Student: The target is an extensin-like C-terminal domain-containing protein from Alphaproteobacteria: MLVLLLVSGVLYLGWDRFRAFEAEHPEYFPWTPLSLGDPVGAFTDDKLAALADDAPHCRSLLAKARTGDRPAPPRRLSEPACGYEDGIEIGSAEGTRLAYGRLVTSCPVAAALALWERETLQPAAQKHFGERVVAIDHFGSFSCRRLYGRDEGPFSEHATADAVDIAGFRMESGATIPIVRDWPGDGREARFLREVRDGACDLFRTVLSPDYNEAHADHFHFDMAAGRPAGWSMCR

The starting nanobody, numbered sequentially along its chain, is: QLQLVESGGGLVQAGGSMRLSCAASGTVSVNAIGWHRQAPGKQRELVAKIVLGYTVYDDSVKGRFTISRDNTKNTVYLQMNSLKVEDTAVYYCAARAGNSPGFSYWGQGTQVTVSS

Computed backbone of the complex, before any changes:
């Protein structure tokens, strides 16, 4: 009797401490719900990719994060590999968003961008320049095409707006940091761009940069790699 | 959708200058436009491009060539100064639209021949 009560008490206290730790650090665990207010953790990219299967949940995360994003009308084409039903219009300079101008992405990409802005981009801008980013230059998201524009082979993640191409940054001071100009070398801007690329690798399933090939010499490609296994990722 | 027409090529003496023009017409917005060249027996190589208003030059032409754009005429220029025999090539105007992985619109090319 007494030994069982002592053992049960120790197990209860251990469980109680674990639950408190779990509540304090949900990003450490794969089973905790995703929140766009939480720090980025080892399972965040998997949780973001899983949003592709739950559009209402993904939209609710953006609303809770006050991004200012809105549902986009469906885009339906005769090519069945192209289009989307649950696109997100990024709230350019609305809510918590930077100025993107016009951009429509898949919801998982929209959610990943929101985390990337808060957890990677702005901290890196503060660290390297002592100022904030105010605008993002990009080459868009949706394009109904196969990889590298080929006539045959797999379709690009852009075909479902599940990718975005980032081209540069405008700083609060008015300074610009275009990838095409500032990626080469090892100066302050080049180090910033690499830090920003590397942080995206914790969020997006595929991150391609100028280090990957000539086709990416002037932008980053971020995608959620829909249909790839959990835990699979590429960062180049 | 987008047509690119080069002009201004021809024969020039080494040390001379030449200006190439590329008239763009069509309804497609471009995020990069520029010049490539292909010498006989060699691969096509970038010479100069404009991306988001920023100019990029191949090291072999830096300081000698200048790319510029006249938005009112929808024309891109390549001013080539201090020409060398190794600049002899067919010069192509090229453009990239949207998030294409590379340059997808090409002109027919214009021959530039630099004689010694």
């Amino acid at each position: 009797m007494l030994v069982l009560l002592l053992v049960s008490g120790v197990l209860y206290l251990g469980w109680d401490r674990f639950r408190a730790f779990e509540a304090e650090h949900p990003e450490y665990f794969p089973w905790t719900p995703l929140s766009l207010g939480d720090p980025v953790g080892a399972f965040t990219d998997d949780k973001l990719a899983a949003l592709a299967d739950d559009a209402p949940h993904c939209r609710s995360l953006l609303a809770k994060a006050r991004t200012g994003d809105r549902p986009a009308p469906p885009r339906r084409l005769s090519e069945p590999a192209c289009g989307y039903e649950d696109g997100i219009e990024i709230g350019s300079a609305e809510g918590t968003r930077l100025a993107y101008g016009r951009l429509v992405t898949s919801c998982p990409v929209a959610a990943a961008l929101a985390l990337w802005e808060r957890e990677t981009l702005q901290p890196a801008a503060q660290k390297h320049f002592g100022e904030r980013v105010v605008a993002i230059d990009h080459f868009g998201s949706f394009s109904c095409r196969r990889l590298y524009g080929r006539d045959e082979g797999p379709f690009s993640e852009h075909a479902t707006a599940d990718a975005v191409d980032i081209a540069g940054f405008r700083m609060e001071s008015g300074a610009t940091i275009p990838i095409v100009r500032d990626w080469p070398g090892d100066g302050r801007e080049a180090r910033f761009l690499r830090e920003v690329r590397d942080g995206a690798c914790d969020l997006f399933r595929t991150v391609l940069s100028p280090d990957y090939n000539e086709a990416h010499a002037d932008h980053f490609h971020f995608d959620m790699a829909a249909g790839r296994p959990a835990g699979w990722s590429m960062c180049r | 959708q987008l047509q690119l027409v080069e002009s201004g090529g021809g024969l020039v003496q080494a040390g001379g200058s030449m200006r190439l023009s590329c008239a763009a017409s069509g309804t497609v917005s471009v995020n990069a436009i520029g010049w490539h060249r292909q010498a006989p027996g060699k691969q096509r190589e970038l010479v100069a491009k404009i991306v988001l208003g920023y100019t990029v030059y191949d090291d072999s032409v830096k300081g000698r060539f200048t790319i510029s754009r006249d938005n009112t005429k929808n024309t891109v220029y390549l001013q080539m100064n201090s020409l060398k025999v190794e600049d002899t090539a067919v010069y192509y105007c090229a453009a990239r639209a949207g998030n294409s992985p590379g340059f997808s619109y090409w002109g027919q090319g214009t021959q530039v021949t630099v004689s010694s």

Tutor: All structures and binding effects here come from computational prediction, not laboratory measurement.

Student: The first step makes the binder replacements Val51→Trp + Ser100→Asp. Val51 rests against target Val180 and Asp218, while Ser100 grazes target Arg145. Is this neutral for binding?

Tutor: No, it is predicted to be highly detrimental. No reliable binding pose emerges, so contacts cannot show which replacement is responsible.

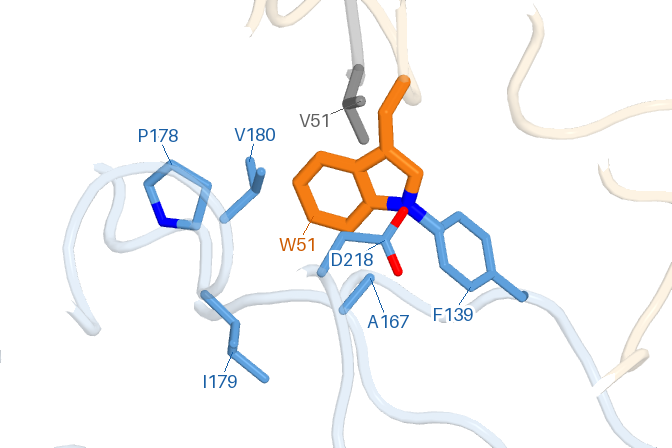
Val51→Trp is shown with the old side chain gray, the new one orange, and target residues including Val180 and Asp218 blue. The close-ups each come from a single predicted structure, whose polar contacts are dashed; a bond that most other predictions lack is treated as absent in the text.

Student: Next is Lys49→Ser + Leu52→Tyr + Asn99→Asp + Pro101→Glu. In CDR2, Lys49 salt-bridges target Asp218 and Leu52 touches target Phe139. In CDR3, Asn99 hydrogen-bonds to target Ser141, Ser143, Arg145 and His158, and Pro101 meets target Arg145 and Tyr148. Good idea or bad?

Tutor: Predicted binding drops sharply, leaving no credible pose. Disturbing so many polar contacts together may be the cause.

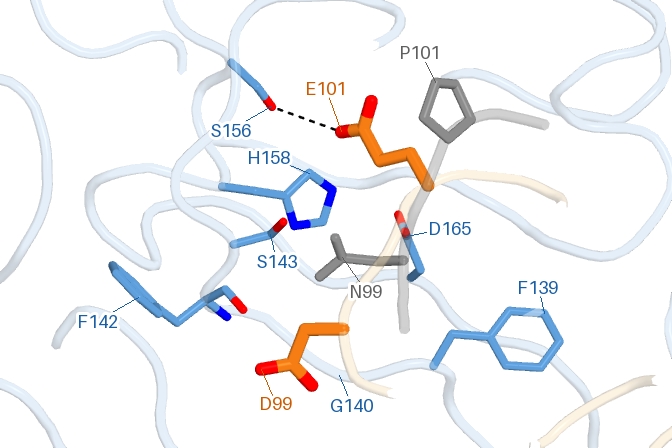
Asn99→Asp + Pro101→Glu appears with target Phe139, Ser143, His158 and Asp165.

Student: Does Asn31→Leu + Tyr54→Arg + Ser100→Lys + Pro101→Gly favour binding? Asn31, in CDR1, touches target Phe139. Tyr54 hydrogen-bonds to target Thr176 and lies against target Pro178 and Arg181, while Ser100 and Pro101 sit by target Arg145.

Tutor: It strongly disfavours predicted binding, and the binder's placement becomes uncertain. The added positive charges might repel those arginines, but no replacement is tested separately.

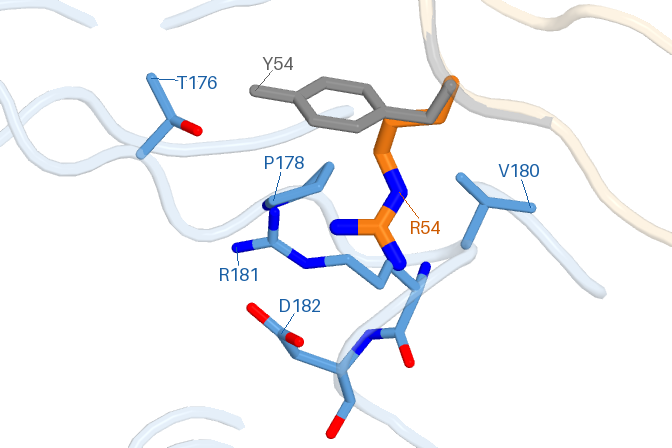
Tyr54→Arg is laid onto the earlier pose beside target Thr176, Pro178 and Arg181.

Student: Take Tyr54→Phe + Val56→Ile + Gly98→Pro + Asn99→Pro. Tyr54 and Asn99 make those hydrogen bonds, Val56 brushes target Val180, and Gly98 brushes target Phe139. Does the variant match, exceed or fall short of the incumbent?

Tutor: It falls far short in predicted binding. In a shifted pose, Phe54 meets target Val180 and Arg181, and Ile56 meets target Val180 and Ala217, but the prolines hardly engage. Losing the hydrogen bonds plausibly hurts.

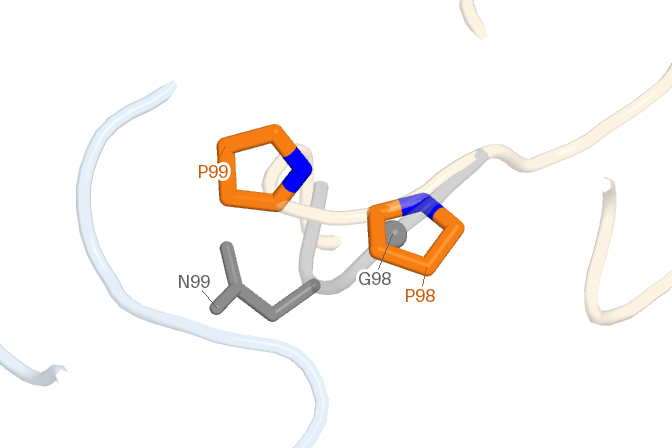
Gly98→Pro + Asn99→Pro is shown with the old binder laid onto the new pose and no target residue near enough to draw.

Student: Does Lys49→Trp + Val51→Tyr + Arg96→Asn + Pro101→Asp reduce the hold? Lys49 and Arg96 both salt-bridge target Asp218, which Val51 also touches, and Pro101 lies against target Arg145 and Tyr148.

Tutor: Yes, the modelled hold weakens, and the pose is different. Trp49 contacts target Val180 and Asp218, while Tyr51, Asn96 and Asp101 hydrogen-bond to target Asp137, Asp218 and Tyr148 respectively. These apparently fail to make up for the lost salt bridges.

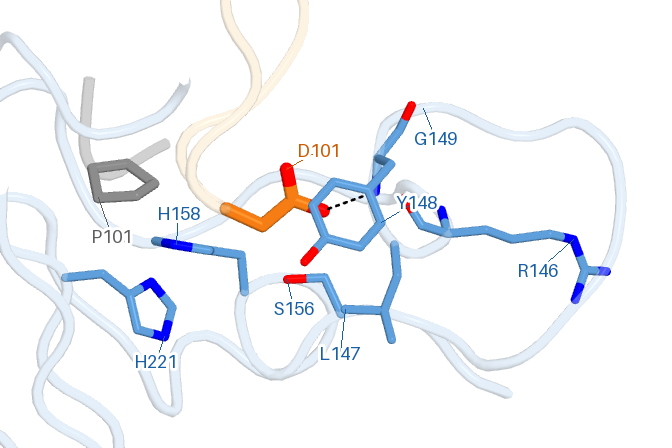
Pro101→Asp appears near target Leu147, Tyr148 and Ser156, with the old binder laid onto the new pose.

Student: Is Leu52→Trp + Asp58→Tyr a gain, a loss or neutral? Leu52 touches target Phe139, and Asp58 has no lasting contact.

Tutor: A predicted gain, and this becomes the incumbent. Trp52 spans target Phe139, Ala167 and Pro178, and Tyr58 leans on target Glu214. The pose shifts: Tyr54 loses its hydrogen bond, while binder Gln43 gains one to target Arg150 and Lys49 gains one to the backbone of target Ala215. The broad indole probably covers that nonpolar patch better, though either replacement could contribute.

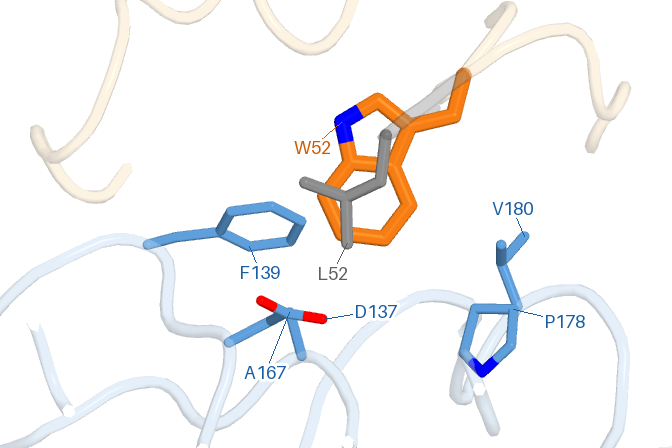
Leu52→Trp is shown with target Phe139, Ala167 and Pro178.

Student: Is Val30→Ile + Trp52→Leu + Tyr54→Phe + Tyr57→Ser neutral? Val30 has no stable partner, Trp52 covers that patch, Tyr54 meets target Val180 and Arg181, and Tyr57 skims target Glu214.

Tutor: No, it is computed to be very detrimental. The pose moves and both newly gained hydrogen bonds disappear. Leu52 touches target Asp137 and Phe139, Phe54 touches target Thr176 and Pro178, and Ile30 and Ser57 make no steady contact. Reduced coverage at position 52 is a likely contributor.

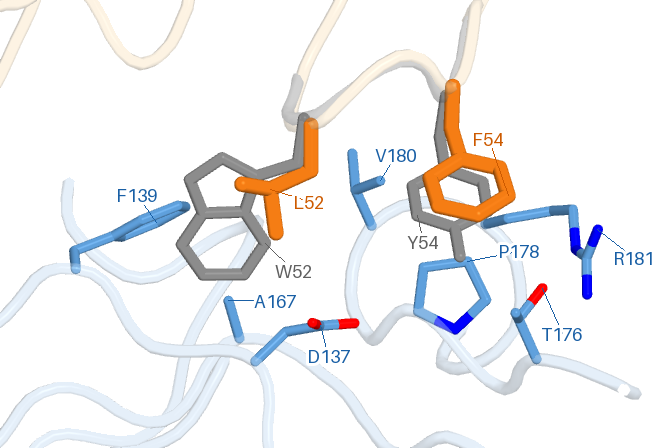
Trp52→Leu + Tyr54→Phe appears near target Phe139, Thr176 and Pro178, with the old binder laid onto the new pose.

Student: In the incumbent, Pro101 nestles against target Gly140 through Ser143 and His158, and its backbone hydrogen-bonds to that serine. Is Pro101→Ala good or bad for binding?

Tutor: Bad, as expected binding drops steeply and no dependable pose remains. Proline's ring probably supplies both packing and loop rigidity, and alanine's methyl group offers little in exchange.

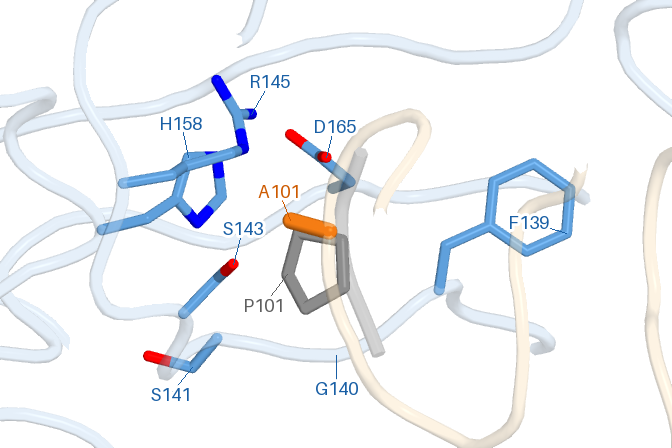
Pro101→Ala is shown with target Gly140, Ser143 and His158.

Student: Trp52 lies across target Phe139, Ala167 and Pro178. Does Trp52→Tyr favour or disfavour binding?

Tutor: It heavily disfavours modelled binding, with no convincing pose. Being aromatic seems insufficient here. Tyrosine's smaller ring and polar hydroxyl may suit this patch poorly.

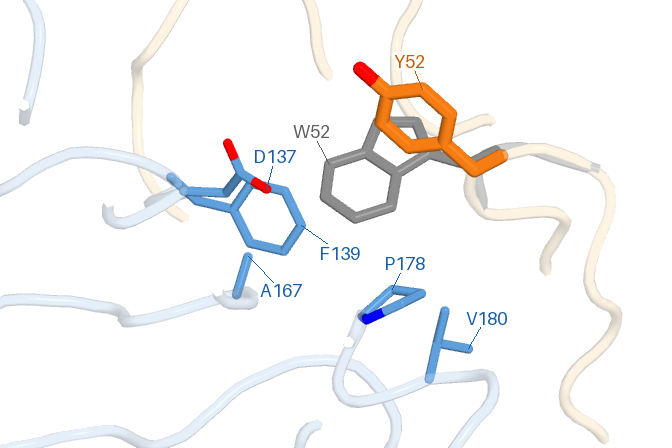
Trp52→Tyr is laid onto the earlier pose beside target Phe139, Ala167 and Pro178.

Student: Lys49 pairs with target Asp218 and hydrogen-bonds to the backbone of target Ala215. Does Lys49→Arg match, exceed or trail the incumbent?

Tutor: It exceeds it in predicted binding and is carried forward. Arg49 keeps both interactions and adds a hydrogen bond to the backbone of target Glu214. Its guanidinium group donates in several directions, which likely suits this acidic loop.

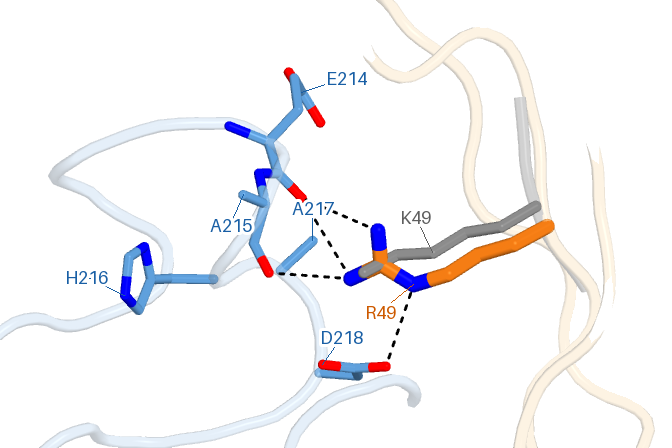
Lys49→Arg appears with target Glu214, Ala215 and Asp218.

Student: Tyr57 only skims target Glu214. Does Tyr57→Asn loosen the hold?

Tutor: Yes, the predicted hold is reduced. Asn57 skims the same residue, and binder Leu46 loses its contact with it. These small differences do not clearly explain the result.

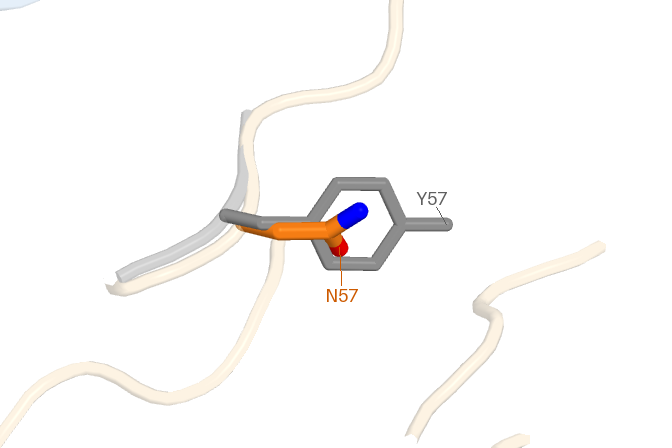
Tyr57→Asn is shown with no target residue close enough to draw.

Student: How would you label Trp52→Phe + Tyr54→Phe: gain, loss or neutral? Trp52 covers the target's Phe139 patch, and Tyr54 meets target Pro178, Val180 and Arg181.

Tutor: A large predicted loss, without a trustworthy pose. That fits a need for the larger ring system at 52, although removing Tyr54's hydroxyl could also matter.

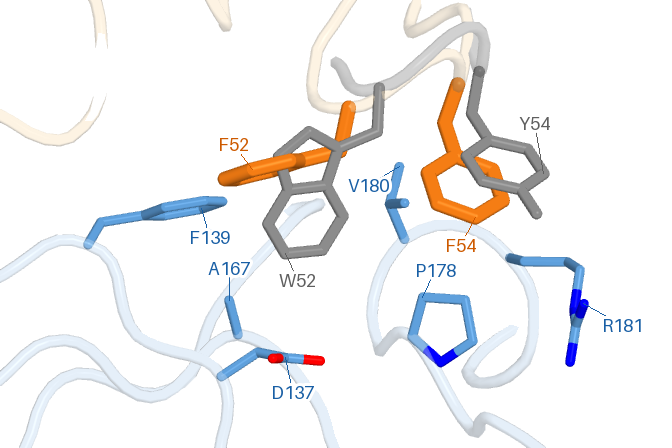
Trp52→Phe + Tyr54→Phe is laid onto the earlier pose near target Phe139, Pro178 and Arg181.

Student: Is Gly98→Lys + Asn99→Gln + Gly102→Asp + Phe103→Trp neutral? Gly98 now grazes target His138, Asn99 target Phe139 and Gly140, and Gly102 target Arg145. Phe103 has no regular contact.

Tutor: No, it is predicted to be beneficial and becomes the incumbent. Gln99 hydrogen-bonds to target His138, while Asp102 hydrogen-bonds to target Ser143 and salt-bridges target Arg145. Lys98 and Trp103 find no steady partner. The new polar links probably outweigh losses such as Pro101's backbone bond, but no replacement is isolated.

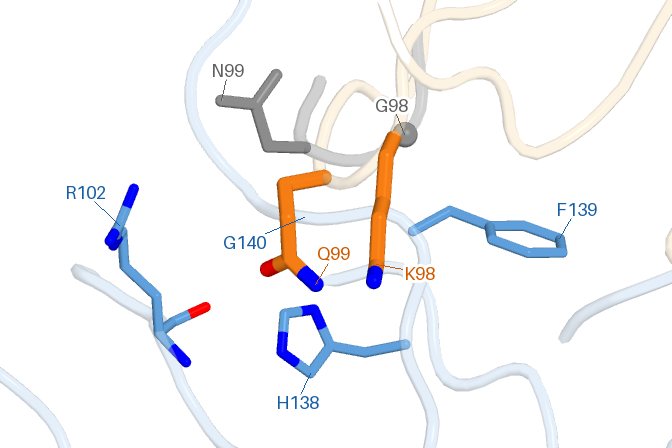
Gly98→Lys + Asn99→Gln appears with target Arg102, His138 and Phe139.

Student: Arg49→Lys + Trp52→Leu + Thr55→Ala + Gln99→Asn: good idea or bad? Arg49 grips the target's acidic loop, Trp52 covers its patch plus target Asp137, Thr55 has no stable contact, and Gln99 bonds to target His138.

Tutor: Computed binding drops. Lys49 keeps only the salt bridge, Leu52 reaches only target Phe139, Asn99 touches the histidine without bonding, and Ala55 stays unengaged. Binder Asp59 gains a backbone hydrogen bond to target Glu214, evidently too little compensation.

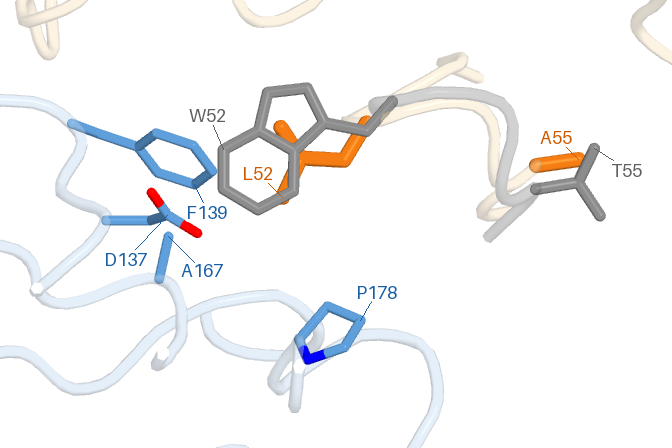
Trp52→Leu + Thr55→Ala is shown with target Asp137, Phe139, Ala167 and Pro178.

Student: Tyr58 leans on target Glu214, and Pro101 on target Gly140, Ser143 and His158. Does Tyr58→Arg + Pro101→Ser favour or disfavour binding?

Tutor: Neither. Predicted binding is about the same, so the incumbent stays. Arg58 has no lasting contact, but Ser101 pairs backbones with target Phe139 and hydrogen-bonds to target Arg145 and Asp165. Serine may replace proline's packing with bonds that alanine's side chain cannot make, though the surrounding sequence also differs from that step.

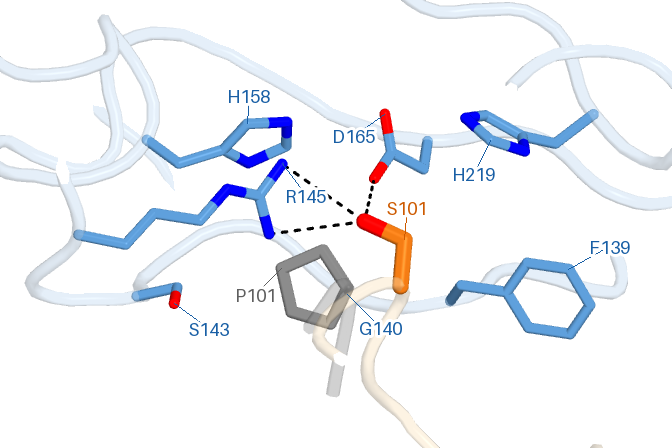
Pro101→Ser appears with target Phe139, Arg145 and Asp165.

Student: How does Asn31→Met + Arg49→Asn + Tyr54→Ile + Gln99→Thr compare with the incumbent? Asn31 touches target Phe139, Arg49 holds the acidic loop, Tyr54 meets target Val180 and Arg181, and Gln99 bonds to target His138.

Tutor: Its expected binding falls far short, and no reliable pose appears. Short, neutral asparagine cannot supply Arg49's salt bridge, which is one possible cause.

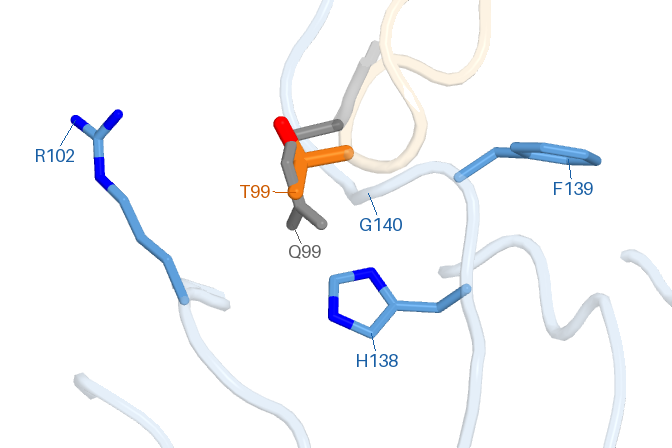
Gln99→Thr is shown with target Arg102, His138 and Phe139.

Student: Which design is best overall?

Tutor: The one carrying Lys49→Arg + Leu52→Trp + Asp58→Tyr + Gly98→Lys + Asn99→Gln + Gly102→Asp + Phe103→Trp. It has a confidently modelled interface and is predicted to bind far better than the start: QLQLVESGGGLVQAGGSMRLSCAASGTVSVNAIGWHRQAPGKQRELVARIVWGYTVYYDSVKGRFTISRDNTKNTVYLQMNSLKVEDTAVYYCAARAKQSPDWSYWGQGTQVTVSS

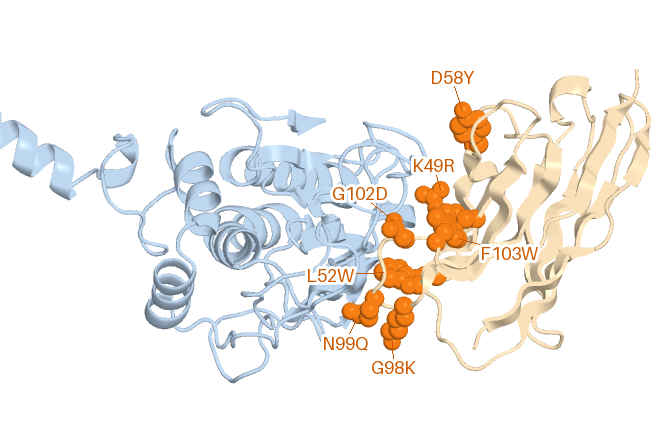
The final complex shows the target pale blue, the binder pale orange, and side chains differing from the start as orange spheres.

Student: What does this target want from a binder?

Tutor: The predictions favour tryptophan at binder position 52, over target Phe139, Ala167 and Pro178, and arginine at 49, reaching target Asp218 and the neighbouring backbone. Single replacements support both, as well as keeping Tyr57 and Pro101, although serine at 101 appears tolerable alongside Arg58.

With less direct evidence, they favour positive Arg96 beside target Asp218, Tyr54 against target Val180 and Arg181, a hydrogen-bonding Gln99 at target His138, and acidic Asp102 facing target Ser143 and Arg145. They disfavour smaller side chains at 52, alanine at 101, and combinations that remove the positive charge at 49 or the tyrosine at 54.